# Designing a minibinder against integration host factor subunit alpha

A phenylalanine sits on the first helix of integration host factor subunit alpha, part of a bacterial DNA-bending protein and our target. The site around it includes helical leucines, more phenylalanines on strands, and several charged side chains.

Target sequence: MNKGEFIDRLTDSTQLTKKEARKLLDSVLNLIQNTLRQGEEVKFVGFGKFDVRARKASSRINPQTKRPIQVEAKVVPLFKPGKELKRQIQKNLKVTGRGVARK

Starting minibinder, 93 residues: SDVNDPFFDYLLPLLPDLVKAFNKVKKLAKKKGLSDDDSVEKLVKIVKKLSKKYGKIFKAIALVALTVLMKERGDDKMAKKFVAALKADPDDY

Here is the predicted structure of the unmutated complex.
Amino acid sequence: MNKGEFIDRLTDSTQLTKKEARKLLDSVLNLIQNTLRQGEEVKFVGFGKFDVRARKASSRINPQTKRPIQVEAKVVPLFKPGKELKRQIQKNLKVTGRGVARK
Amino acid sequence: SDVNDPFFDYLLPLLPDLVKAFNKVKKLAKKKGLSDDDSVEKLVKIVKKLSKKYGKIFKAIALVALTVLMKERGDDKMAKKFVAALKADPDDY
């Protein structure tokens, strides 16, 4: 589901116009982005959290050249799923071979 | 609009719940003749209840998103009252 499809579903499931749904969604996404830009987490109880973390500088060996590759430290965004979200996934989905299917 | 933004893929159903809360209060206000003050009070109580579901950040999200919605619907007076009432309410969860 992309942003446009989400807006359409929000419009269909509510009494919003498409314009209202877009502005509401954009305002929430901007709040999350701006909070992360301040180095602060965005935690939704039962769903998960958006956060940032440091990725340490490291060296890796290029498997073709056998020489070190320097990987710089940087700050990366992440999402950590919450317990209830994980439970809902397990309740509604199953492993089939190497894939995922609905129950 | 960045359709490949990874944060978009994890923003889930808090928006439907926010909109549902607003529509419920507006429907009740129309049916029962509630003042803007009464409507704001009811909406703040519902936002606080939903904050237990979604966490502390939910008040900030509700402030921004519902203010946008109220302004788009011509409810600017209610929007100002909502901002004032929600900001005055202490974070006690």
């Amino acid at each position: 589901m992309n942003k446009g499809e989400f807006i359409d579903r929000l419009t269909d499931s509510t009494q919003l116009t498409k314009k209202e749904a877009r502005k509401l969604l954009d305002s929430v996404l901007n709040l999350i982005q701006n909070t992360l830009r301040q180095g602060e987490e965005v935690k939704f109880v039962g769903f998960g959290k958006f956060d940032v973390r440091a990725r340490k500088a490291s060296s890796r060996i290029n498997p073709q050249t056998k020489r070190p590759i320097q990987v710089e430290a940087k700050v990366v965004p992440l999402f950590k799923p919450g317990k209830e979200l994980k439970r809902q996934i397990q309740k509604n989905l199953k492993v089939t071979g190497r894939g995922v299917a609905r129950k | 609009s960045d359709v490949n933004d990874p944060f978009f893929d994890y923003l889930l159903p808090l928006l439907p719940d926010l909109v549902k809360a607003f529509n419920k209060v507006k429907k009740l206000a129309k049916k029962k003749g509630l003042s803007d003050d009464d409507s704001v009070e009811k909406l703040v109580k519902i936002v606080k209840k939903l904050s237990k579901k979604y966490g502390k950040i939910f008040k900030a999200i509700a402030l921004v998103a519902l203010t946008v919605l109220m302004k788009e619907r011509g409810d600017d007076k209610m929007a100002k009252k909502f901002v004032a009432a929600l900001k005055a309410d202490p974070d006690d969860y």

Every structure here is predicted, and every verdict on binding is computed from the modelled interface rather than measured.

At the start, the binder's first helix touches target residues including F6, L10 and F47, while its third helix reaches from target F44 to K19 and E20. Each design mutates the parent, meaning the best design so far.

1. Binder V19, in the first helix, rests against target T14 and L16. What happens when V19A shortens it? Prediction: The mutation is predicted to impair binding, and valine stays. The model finds no reliable placement for this binder, so there are no new contacts to read. Valine's two methyl groups probably fill space beside the target that alanine cannot reach.

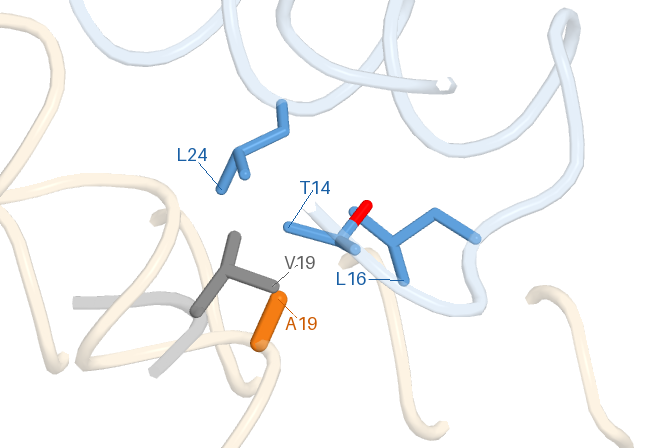
V19A, with the old side chain in gray, the new one in orange, and target T14, L16 and L24 in blue. Each close-up shows one of several predicted models, with close polar atoms joined by dashes; the text follows the consensus of the predictions, so the two can differ.

2. Binder Y54, in the second helix, forms a backbone-to-backbone hydrogen bond with target V45. What does removing its hydroxyl with Y54F do? Prediction: This design is a far poorer predicted binder and is set aside. Its position on the target becomes uncertain. Phenylalanine offers the same backbone groups as tyrosine, so the hydrogen bond does not explain the result.

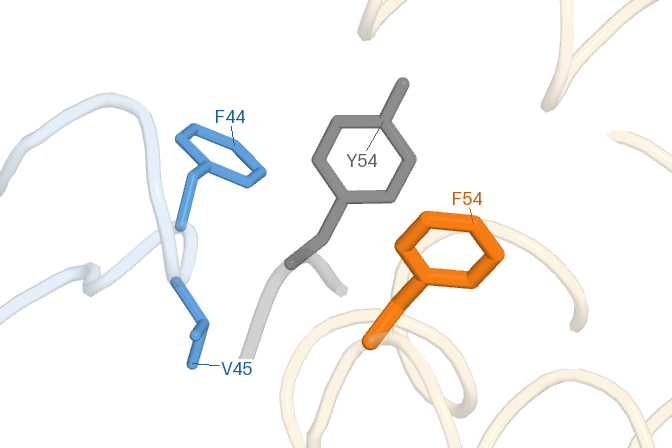
Y54F beside target F44 and V45.

3. Binder V64, in the third helix, lies against target S27. How does the smaller side chain of V64A fare? Prediction: Predicted affinity is higher, and this design becomes the parent. A64 only grazes target S27, while binder F7 gains contacts with target I32, F44 and F47. Binder L14 loses its contact with target F44, and binder Y54 loses its hydrogen bond to target V45. Less bulk here may let the binder settle differently, bringing F7 among the target's aromatic rings.

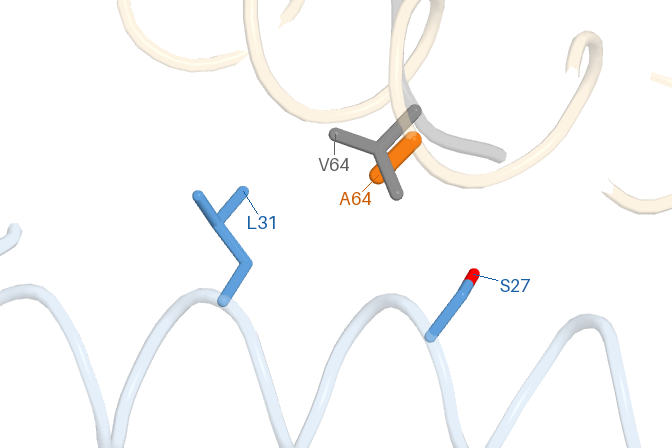
V64A with target S27 and L31.

4. Binder F8, in the first helix, nestles among target N2, K3, F6 and L25. What follows when F8E replaces the ring with an acid? Prediction: The mutation is predicted to destabilize the complex severely, so the parent stands. No dependable bound arrangement emerges. Although target K3 offers a positive charge, the cost of burying a carboxylate against phenylalanine and leucine likely outweighs any attraction.

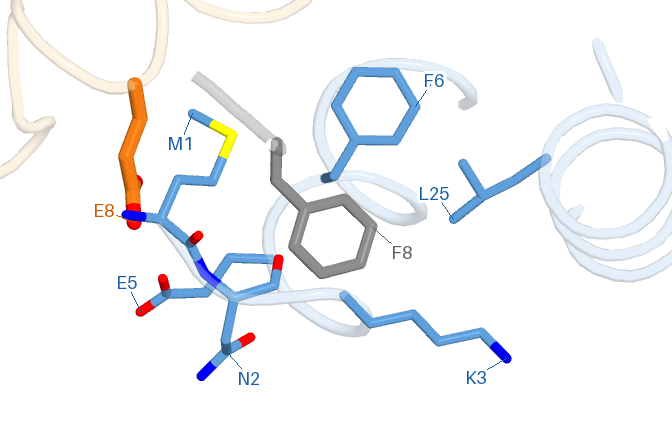
F8E, laid onto the parent's pose, with target M1, N2, K3, E5, F6 and L25.

5. Binder A60, in the third helix, touches target L31. What does A60F achieve by offering that leucine an aromatic ring? Prediction: The design is expected to be a much weaker binder, and alanine is retained. The model cannot dock it with confidence. A ring suits leucine chemically, but a gap that a methyl group already spans probably has no room for one.

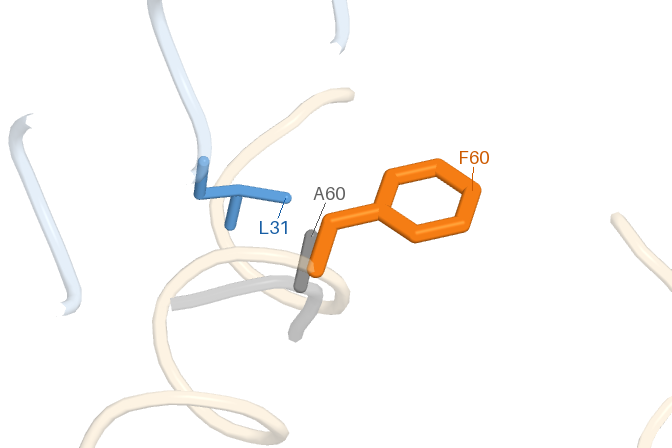
A60F next to target L31.

6. Binder R73, in the third helix, lies against target E20 and forms a salt bridge with it. Where does trimming it with R73A lead? Prediction: Predicted affinity is far lower, and the mutation is dropped. The complex has no trustworthy geometry. Alanine has neither the reach nor the charge to pair with glutamate, which plausibly accounts for the loss.

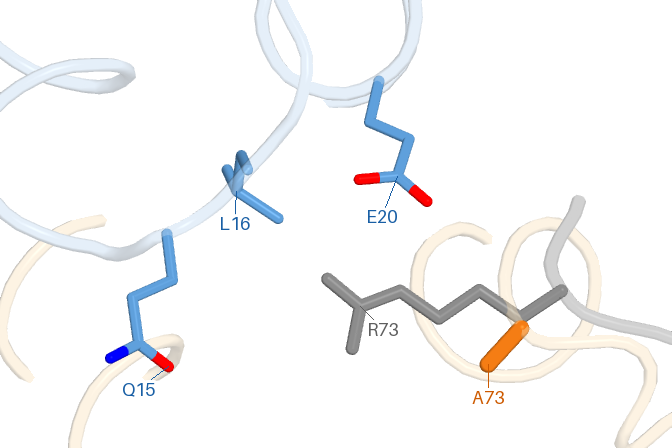
R73A, laid onto the parent's pose, with target Q15, L16 and E20.

7. Binder K20, in the first helix, has no consistent partner on the target. Does removing its charge with K20Q matter? Prediction: Predicted affinity is about the same, so the parent keeps lysine. Glutamine finds no lasting contact either, suggesting that this charge contributes little to the interface.

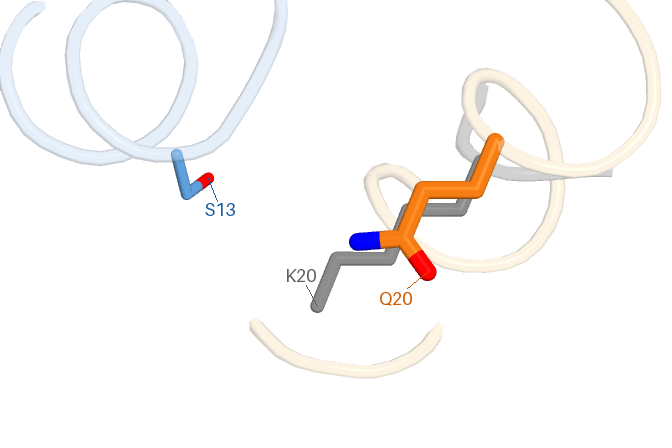
K20Q with target S13.

8. Binder E72, in the third helix, lies against target K19 and K23 and forms salt bridges with both. What if E72D keeps the charge on a shorter side chain? Prediction: The mutation is predicted to impair binding greatly and is not kept. The binder no longer has a well-defined place on the target. Aspartate is just one methylene shorter, so the pairing with these lysines seems to depend on reach as well as charge.

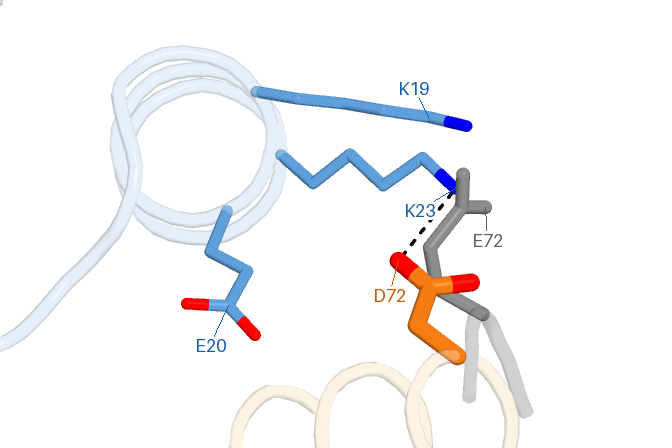
E72D with target K19, E20 and K23.

9. Binder F7, in the first helix, sits among target I32, F44, F47 and F50. How does F7M, with its flexible hydrophobic chain, compare? Prediction: It is a poorer predicted binder, and phenylalanine remains. M7 still touches target I32 and F50 but loses F44 and F47, while binder V68 picks up target S27. A broad, flat ring probably fills this aromatic cluster better than a narrow thioether.

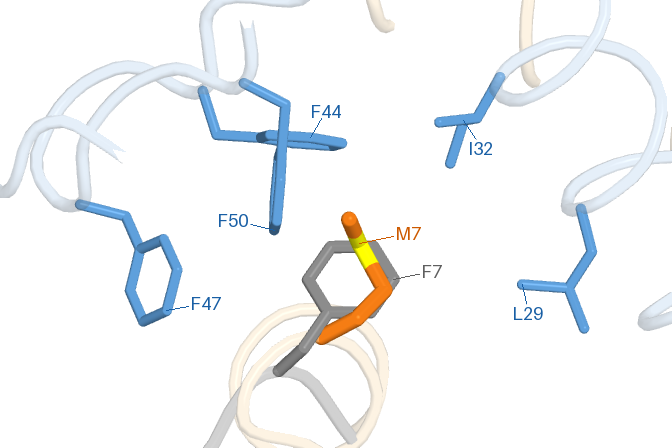
F7M among target L29, I32, F44, F47 and F50.

10. In the present parent, binder Y54 only brushes target V45. What comes of making it aliphatic with Y54L? Prediction: We expect a much weaker binder, so tyrosine stays. No convincing complex is modelled, and so slight a contact does not explain the loss. Since phenylalanine also fares badly here, tyrosine may help support the binder's own structure.

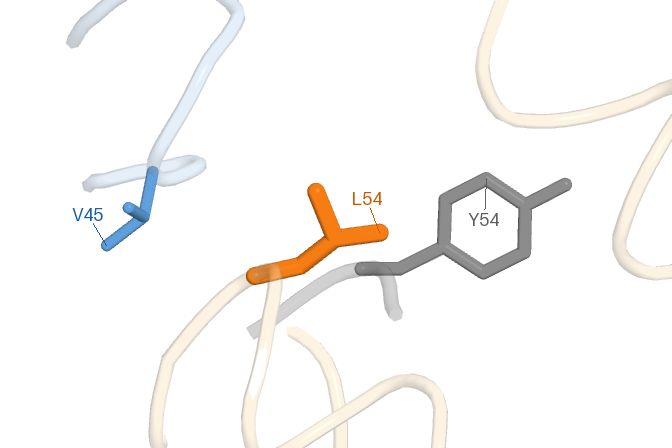
Y54L beside target V45.

11. Return to binder R73 and its salt bridge with target E20. What does R73Y, a large side chain able to donate a hydrogen bond, do there? Prediction: It is predicted to destabilize the complex greatly, and the parent is unchanged. The binder's placement is unreliable. Bulk and a neutral hydroxyl apparently cannot replace a positive charge opposite this glutamate.

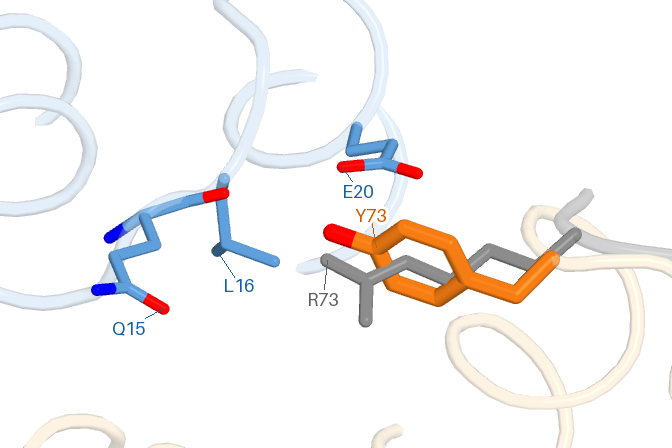
R73Y, laid onto the parent's pose, with target Q15, L16 and E20.

12. And what of R73V, which swaps the same partner of target E20 for a compact, branched hydrophobic residue? Prediction: Predicted affinity is again far lower, and arginine is kept. The model settles on no clear binding mode. Alanine, tyrosine and valine differ widely in shape but all lack charge, which points to the salt bridge as the likely common loss.

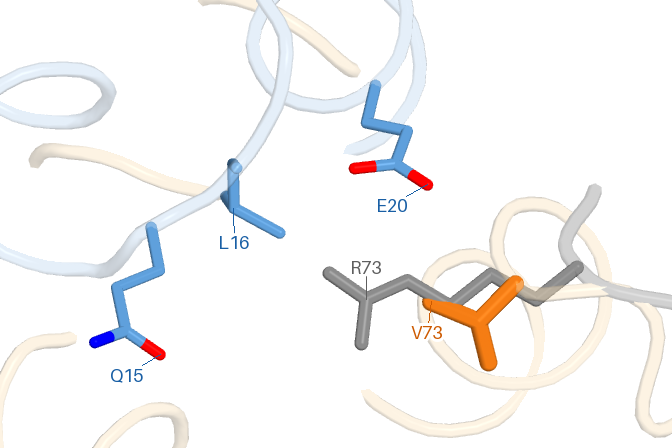
R73V, laid onto the parent's pose, with target Q15, L16 and E20.

13. Binder P16, within the first helix, contacts target L10 and T14. What is the effect of P16L? Prediction: The mutation is predicted to improve binding and joins V64A in the new parent. The leucine keeps target L10 but not T14. Binder L12 now also meets target L10, binder N4 touches target M1, and binder D5 forms a backbone-to-backbone hydrogen bond with that methionine. Leucine has the backbone NH that proline lacks, so a more regular helix may seat the binder's N-terminal end closer to the target.

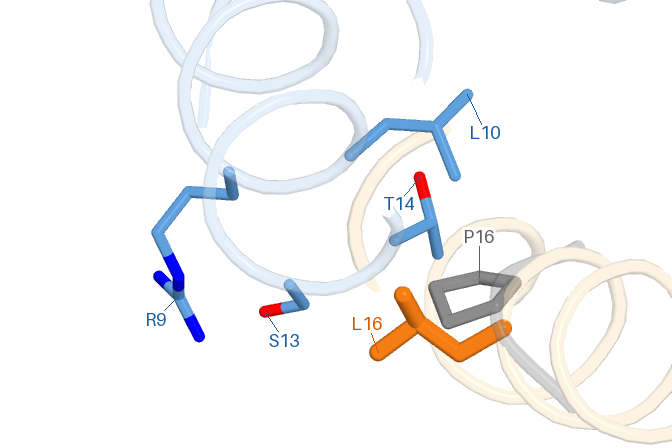
P16L with target R9, L10, S13 and T14.

14. Binder A88, in the fourth helix, makes no regular contact with the target. What does adding a hydroxyl through A88S change? Prediction: Predicted binding is essentially unaltered, and the mutation is not carried forward. Serine also finds no partner, presumably because it lies too far from the target.

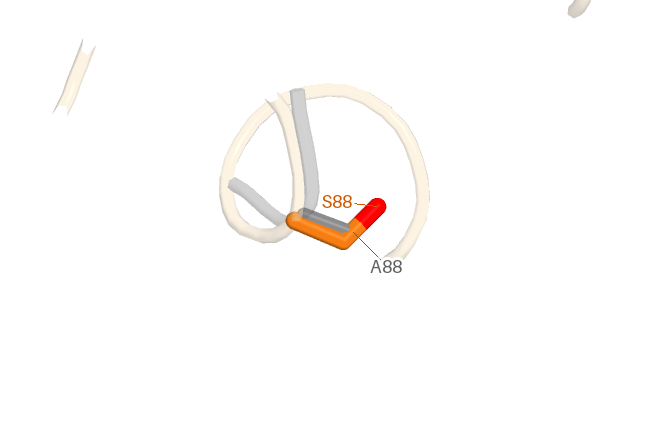
A88S, with no target residue near enough to draw.

15. Binder V3, in the N-terminal loop, lightly touches target M1 and N2. How does lengthening it with V3L turn out? Prediction: The design is a comparable predicted binder, so valine stays. L3 holds no persistent contact, and binder N4 no longer rests against target M1. These peripheral contacts seem to count for little.

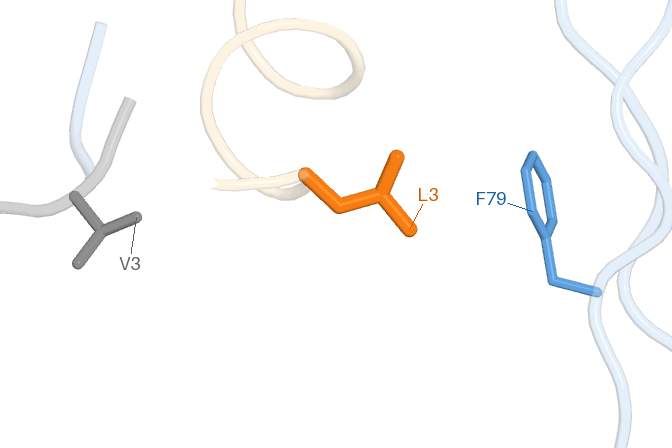
V3L, with the parent laid onto the new pose and target F79 drawn.

16. Binder D76, in the fourth helix, has no stable contact with the target. What happens when D76E extends the acid? Prediction: Predicted affinity holds roughly level, and the parent stands. Glutamate gains no target partner. Unlike at binder position 72, the acid's length appears unimportant here, probably because no target charge is within reach.

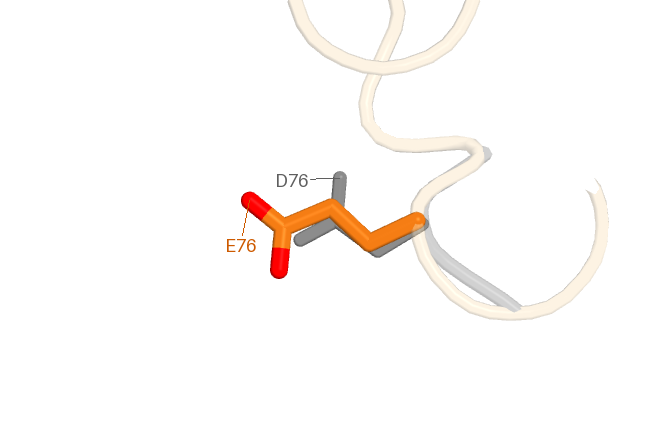
D76E, with no target residue near enough to draw.

17. Binder L12, in the first helix, lies against target M1, F6, R9 and L10. What does the ring of L12F bring? Prediction: The design is expected to bind about as well as the parent, which keeps leucine. F12 touches the same residues. Binder N4 gains a hydrogen bond to the backbone of target M1, while binder L15 and L16 both lose target L10. The gain and the losses may offset each other.

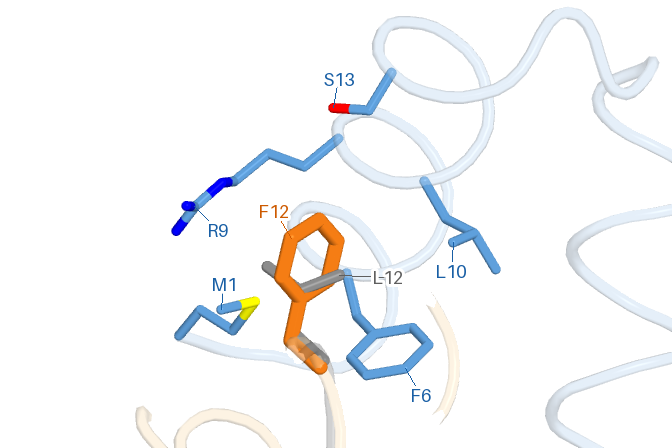
L12F with target M1, F6, R9, L10 and S13.

18. Binder F8 now contacts target M1, N2, K3, F6 and L25. How does F8L fare in this spot? Prediction: The complex is predicted to be about as stable as before, and phenylalanine is retained. Leucine keeps these partners except M1, and binder E72 gains a contact with target E20. Taken with F8E, this suggests that the position needs hydrophobic bulk, which need not be aromatic.

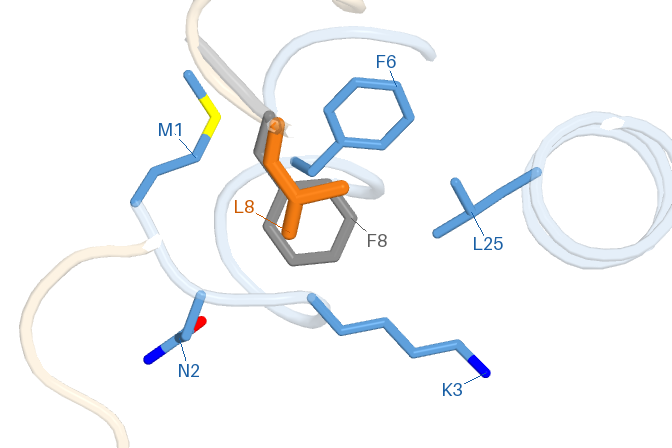
F8L with target M1, N2, K3, F6 and L25.

The best design overall carries V64A and P16L. It is a far better predicted binder than the start, and its interface is modelled with confidence.

Final sequence: SDVNDPFFDYLLPLLLDLVKAFNKVKKLAKKKGLSDDDSVEKLVKIVKKLSKKYGKIFKAIALAALTVLMKERGDDKMAKKFVAALKADPDDY

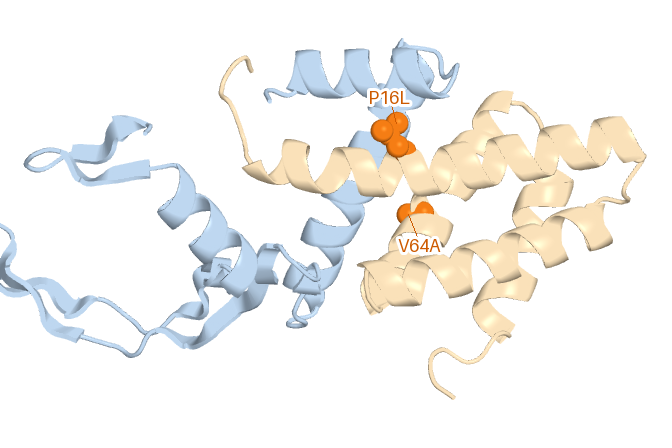
The whole final complex, with the target in pale blue, the binder in pale orange, and the side chains changed by P16L and V64A as orange spheres.

So what does this target want from a binder? The predictions favor a hydrophobic face on the first helix. That means phenylalanine at binder position 7 for the cluster of target I32, F44, F47 and F50, either phenylalanine or leucine at positions 8 and 12 around target F6, leucine over proline at 16, and valine over alanine at 19.

On the third helix, they favor alanine at binder positions 60 and 64, opposite target L31 and S27. Long charged side chains follow, with binder E72 pairing with target K19 and K23, and binder R73 with target E20. They also favor tyrosine at binder position 54, for reasons the contacts leave open.

The changes to avoid, by these predictions, are an acid at binder position 8, a bulky ring at 60, a shorter acid at 72 and a neutral residue at 73.